The starting design was a 63-residue helical minibinder, modelled against a zinc finger CGNR domain-containing protein from Actinomycetes. All structures and binding outcomes described here were computed, and none was measured.

Target sequence: MPSLPSGADGRTALALVGTIAHDGEGGVADHFAEDREVDAWLAEHFPGLAPRHHDEAERLRAIRFAARSAFAAAVAPHPASRVERQRRMSDREAGELLTAALVALDAKPAFVIGENGVSMALATTATGQTLVEGSLALAVSDFLTGPLATRLRSCQAPRCVRYFVQEHGRQQWCKASCGNRARAARFAERRR

Starting binder sequence: SQAERAAREFIRQLKEVLALAERKGNKEAAETVRKYVKAHEYLLRRGRPRVNLIALMKLRAMA

The binder's second helix lay across target residues T145 to T150, with its K35, Y36 and A39 around target P147, its H40 hydrogen bonded to the backbone of target T145, and its Y42 and L43 against target T150. In the following loop, binder R48 and R50 reached the target backbone around A74, while binder N52 bonded to target T145. The third helix set I54, M57 and A61 against the target's L122, P109 and M120, and binder K58 formed a salt bridge with target D142. This design was the first baseline, the best so far against which a step was judged.

The first step replaced K with R at binder position 58, and predicted affinity increased. Arginine kept the salt bridge to target D142, added hydrogen bonds to the backbone of target L4 and P5, and rested against target S6 and L122. Its broad guanidinium group can serve more partners than lysine's amine, which probably explains the gain. The replacement entered the baseline.

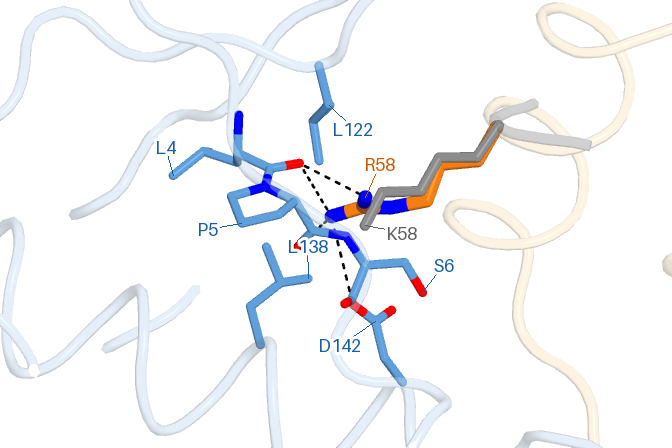
K to R at position 58 near target L4, P5, S6 and D142, with the old side chain gray, the new one orange and target residues blue. Only one of the repeated predictions is pictured each time, with dashes for its possible hydrogen bonds; only those that persist from model to model count as bonds in the text.

The next step combined Y to S at position 36, R to Y at 50 and I to V at 54, and the variant was predicted to bind far worse. It could not be placed reliably on the target. In the baseline, binder Y36 covered target G146 and P147, R50 bonded to the backbone of target A74 and L144, and I54 touched target L138. Disturbing any of these could have been responsible.

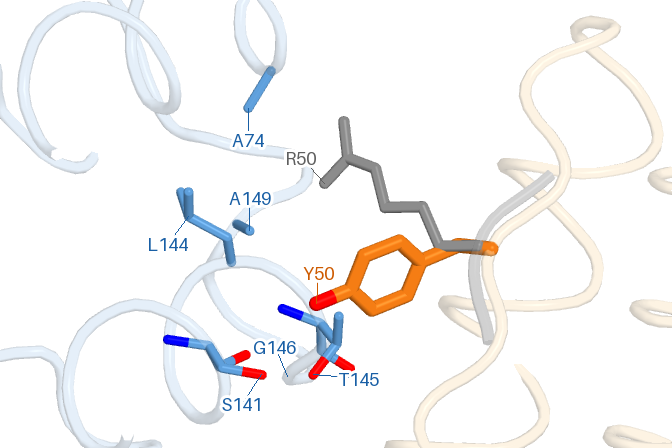
R to Y at position 50, overlaid on the baseline pose near target A74, L144 and T145.

With K to Y at position 35, N to A at 52 and A to F at 61, predicted affinity decreased sharply. No dependable binding arrangement emerged. Alanine could not supply the side-chain hydrogen bond that N52 made to target T145, and the new rings may have fitted poorly by target P147 and M120, but these effects were not separated.

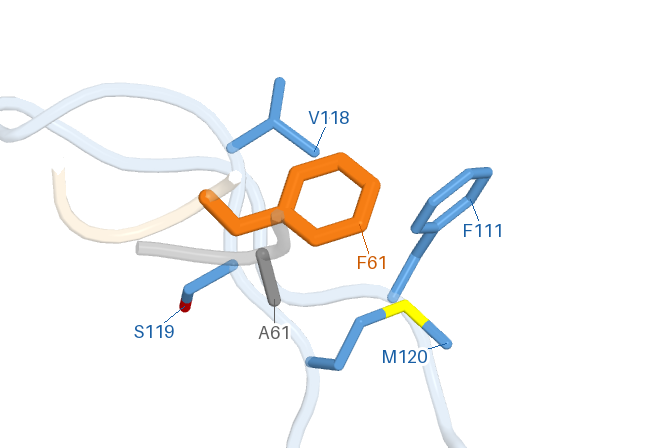
A to F at position 61, near target F111, S119 and M120.

Replacements of R to N at position 50, I to K at 54 and R to V at 58 gave a large decrease in predicted affinity and left the binder's placement uncertain. Both arginines had donated hydrogen bonds to the target backbone, and R58 had also paired with target D142. The shorter substitutes probably could not maintain those links, while lysine brought a charge to a position that had touched the target's nonpolar L138.

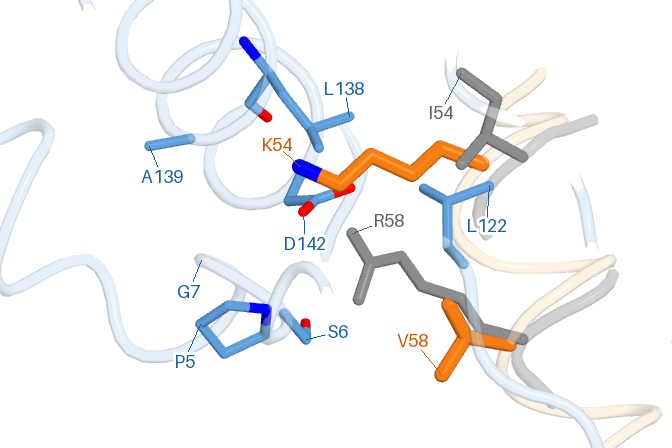
R to V at position 58 and I to K at 54, overlaid on the baseline pose near target P5, L138 and D142.

A variant carrying Y to D at position 36, R to I at 48 and N to S at 52 was predicted to bind much worse. Its contacts could not be assigned with confidence. It gave up the ring on target P147, the arginine bonded to the backbone of target A76 and the amide on target T145, all plausible costs. The baseline still carried only the replacement at 58.

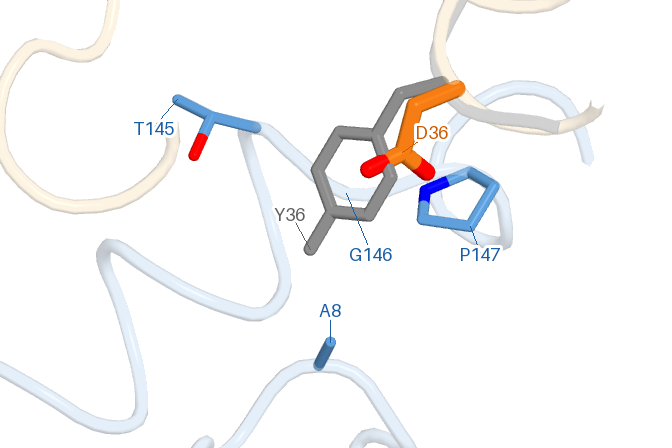
Y to D at position 36, overlaid on the baseline pose near target G146 and P147.

Next came K to E at position 35, L to W at 43 and A to Y at 61, which together increased predicted affinity greatly. Where leucine had touched only target T150, tryptophan spread across target T145, A149 and T150, suggesting that its wide ring suited this surface. Binder E35 stayed against target P147, and position 61 traded target M120 for S119. The gain came even though binder R58 lost its contacts with target L4, P5 and S6. All three replacements were carried forward.

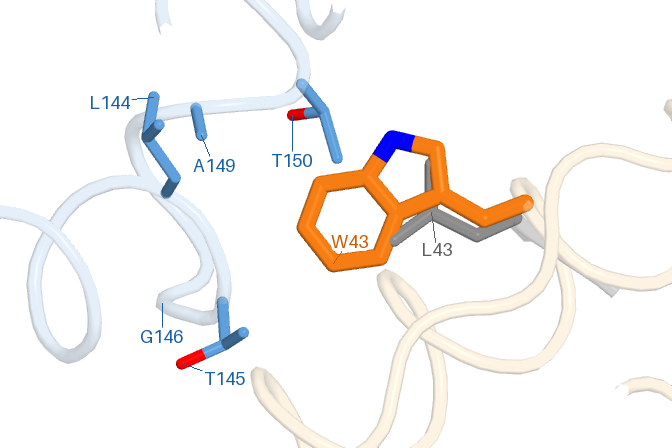
L to W at position 43, near target T145, A149 and T150.

Changing V to T at position 51 left predicted affinity about the same. Either side chain in this binder loop only grazed target T145, so the added hydroxyl apparently had little to engage. The baseline kept valine.

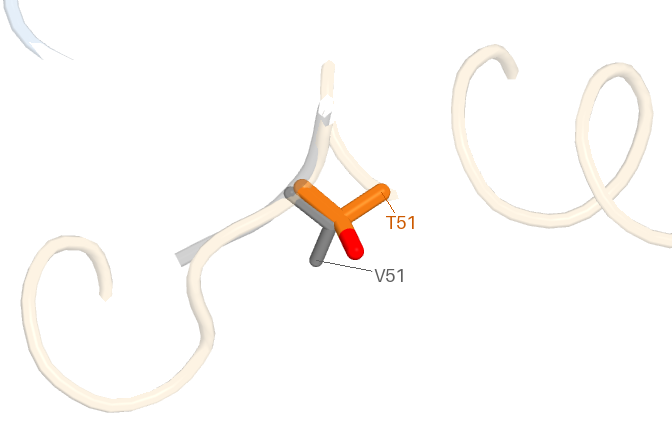
V to T at position 51, with no target residue close enough to draw.

When W to L at position 43 was paired with V to T at 51, the design was predicted to bind far worse. Leucine retained target T150 but no longer reached target T145 or A149. Because the replacement at 51 had been neutral alone, the loss pointed to the tryptophan and, by inference, its broader coverage. W43 stayed in the baseline.

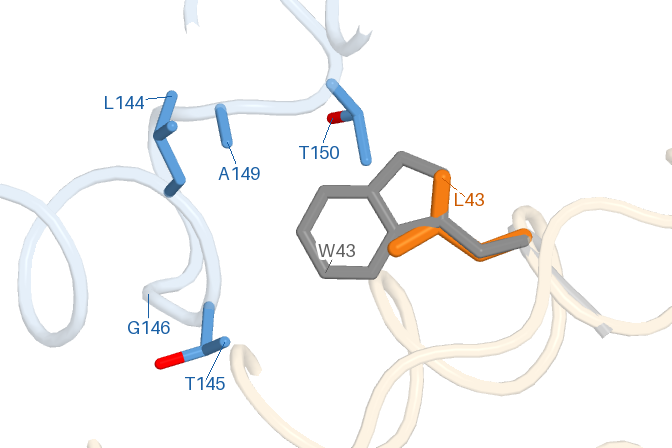
W to L at position 43, near target T145, A149 and T150.

A step of V to I at position 37 made no appreciable difference to predicted affinity and was not kept. Although this position lay in the second helix beside Y36, neither residue made lasting contact with the target, which likely explains why an extra carbon mattered so little.

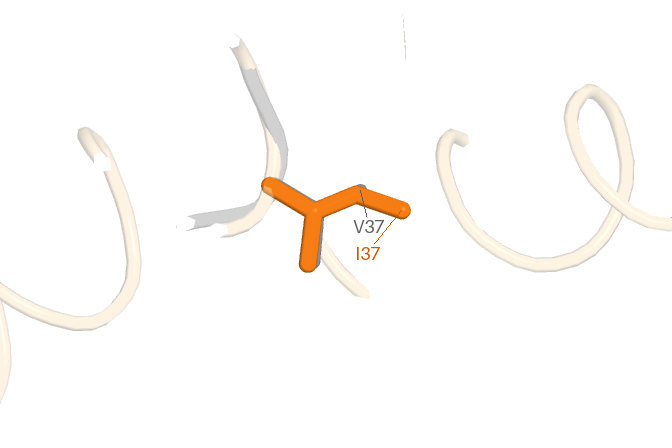
V to I at position 37, with no target residue close enough to draw.

After A to R at position 39 and Y to F at 61, predicted affinity decreased steeply, and the model offered no trustworthy placement. Alanine had sat against target P147, where a long, charged arginine may have lacked room. Phenylalanine also removed the hydroxyl from a residue touching target S119, so the cause remained unresolved.

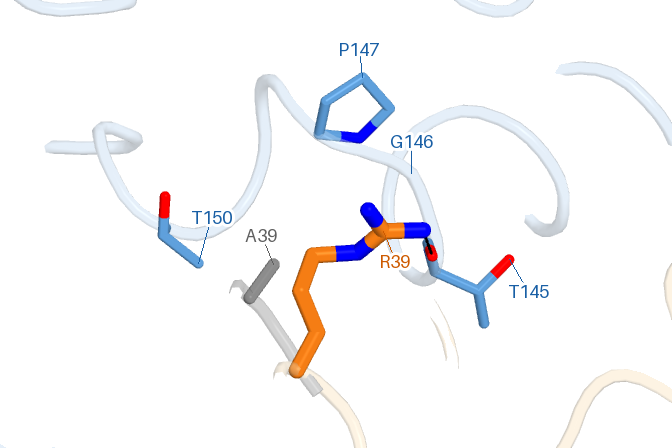
A to R at position 39, near target P147 and T150.

The combination of T to I at position 32 and M to Q at 57 was predicted to bind better. Position 32 had no persistent target contact before or after, and glutamine gave up methionine's contacts with target P109 and L122, so the edited residues' own contacts did not explain the gain. Binder R58 did recover its hold on target L4, P5 and S6, a possible indirect benefit. Both replacements joined the baseline.

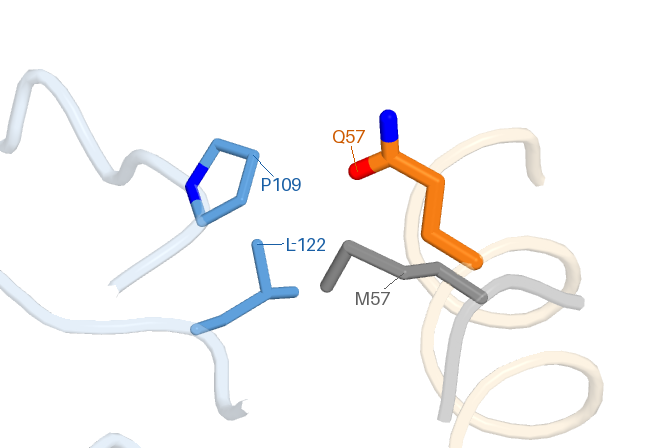
M to Q at position 57, near target P109 and L122.

Another step made E to M at position 35, R to E at 46 and R to Y at 58, and predicted affinity decreased greatly. Methionine still met target P147, and position 46 lost only a glancing contact with target P77. Tyrosine lay against target P5, M120 and L122, but without arginine's backbone hydrogen bonds or its salt bridge to target D142. That was the likeliest cost, though it was not tested alone.

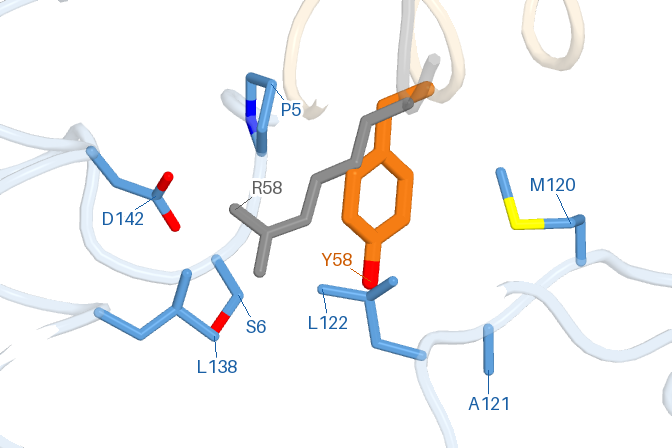
R to Y at position 58, near target P5, M120, L122 and D142.

With only N to E at position 52, the binder was predicted to bind far worse and had no well-defined position on the target. In the baseline, asparagine hydrogen bonded to target D142 and T145. Glutamate is longer, lacks the amide's donor group and would bring a negative charge near that aspartate, any of which could have spoiled the fit.

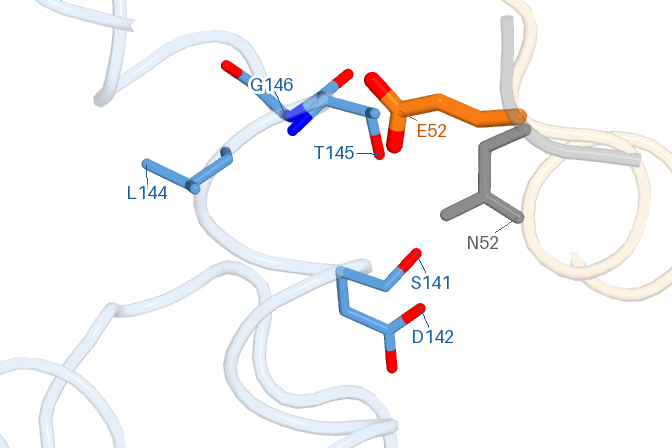
N to E at position 52, overlaid on the baseline pose near target D142 and T145.

The single replacement of R to M at position 50 caused a large decrease in predicted affinity. Methionine touched target T145 but could not reproduce the hydrogen bonds to the backbone of target A74 and L144. Binder N52 and R58 also lost hydrogen bonds, suggesting that R50 helped align the wider interface.

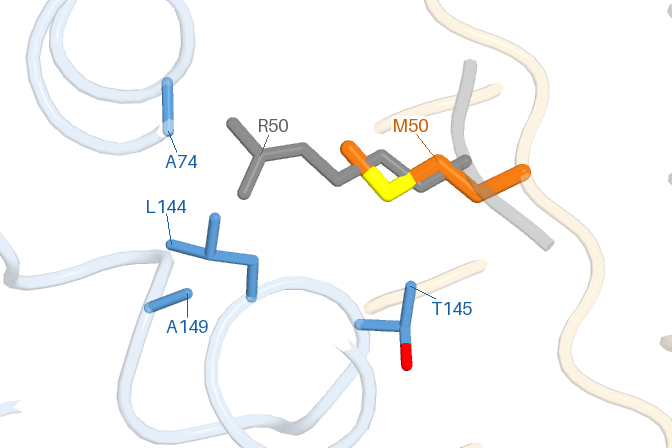
R to M at position 50, near target A74, L144 and T145.

A design with A to D at position 6, R to N at 48 and Y to A at 61 was predicted to bind worse and was set aside. Binder position 6 made no stable target contact in either form. Asparagine only brushed the target where arginine had rested on its A76 and P77, and alanine kept target M120 but lost target A121. Reduced coverage at either site could account for the decline.

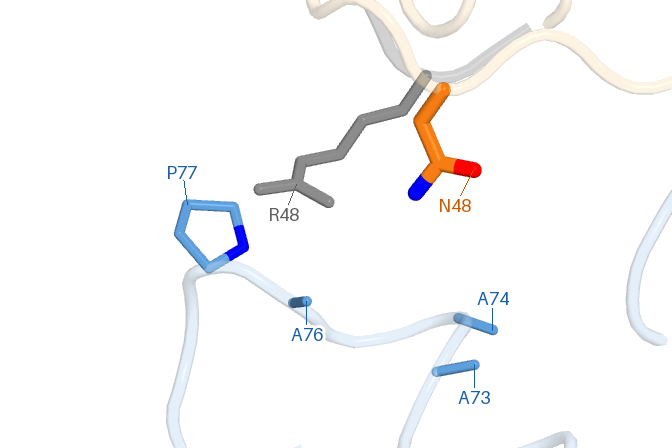
R to N at position 48, near target A74, A76 and P77.

The best design overall therefore carried T to I at position 32, K to E at 35, L to W at 43, M to Q at 57, K to R at 58 and A to Y at 61. It was predicted to bind far better than the start, with a confidently modelled interface.

Final binder sequence: SQAERAAREFIRQLKEVLALAERKGNKEAAEIVREYVKAHEYWLRRGRPRVNLIALQRLRYMA

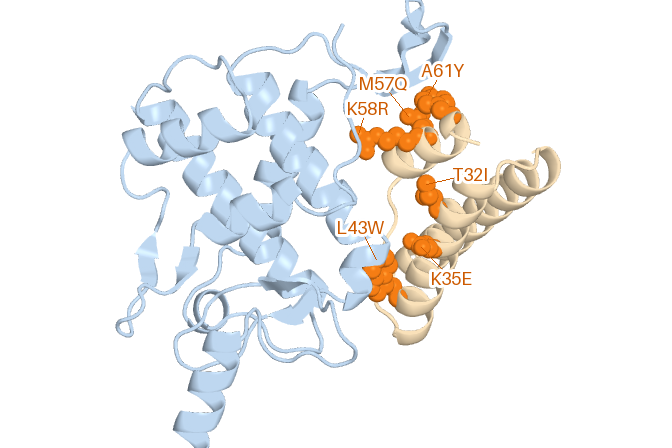
The final complex, with the target pale blue, the binder pale orange and side chains that differ from the start as orange spheres.

For this target, the predictions favored a binder that combined well-placed hydrogen bond donors with broad coverage of target T145 to T150. The clearest evidence supported tryptophan at binder position 43 over that surface, arginine at 50 for the backbone of target A74 and L144, asparagine at 52 for target D142 and T145, and arginine at 58 for target D142 and the target's N-terminal loop. Binder E35, Y36, A39, H40, R48, I54 and Y61 completed the interface, although none was tested alone.

The predictions argued against shrinking binder position 43 to leucine, putting an acidic residue at 52 or removing the arginine at 50. Less directly, they disfavored losing the arginine at 58, stripping the ring from 36 or placing a bulky charged residue at 39. Conservative replacements at 37 and 51, which had little or no target contact, brought no predicted benefit.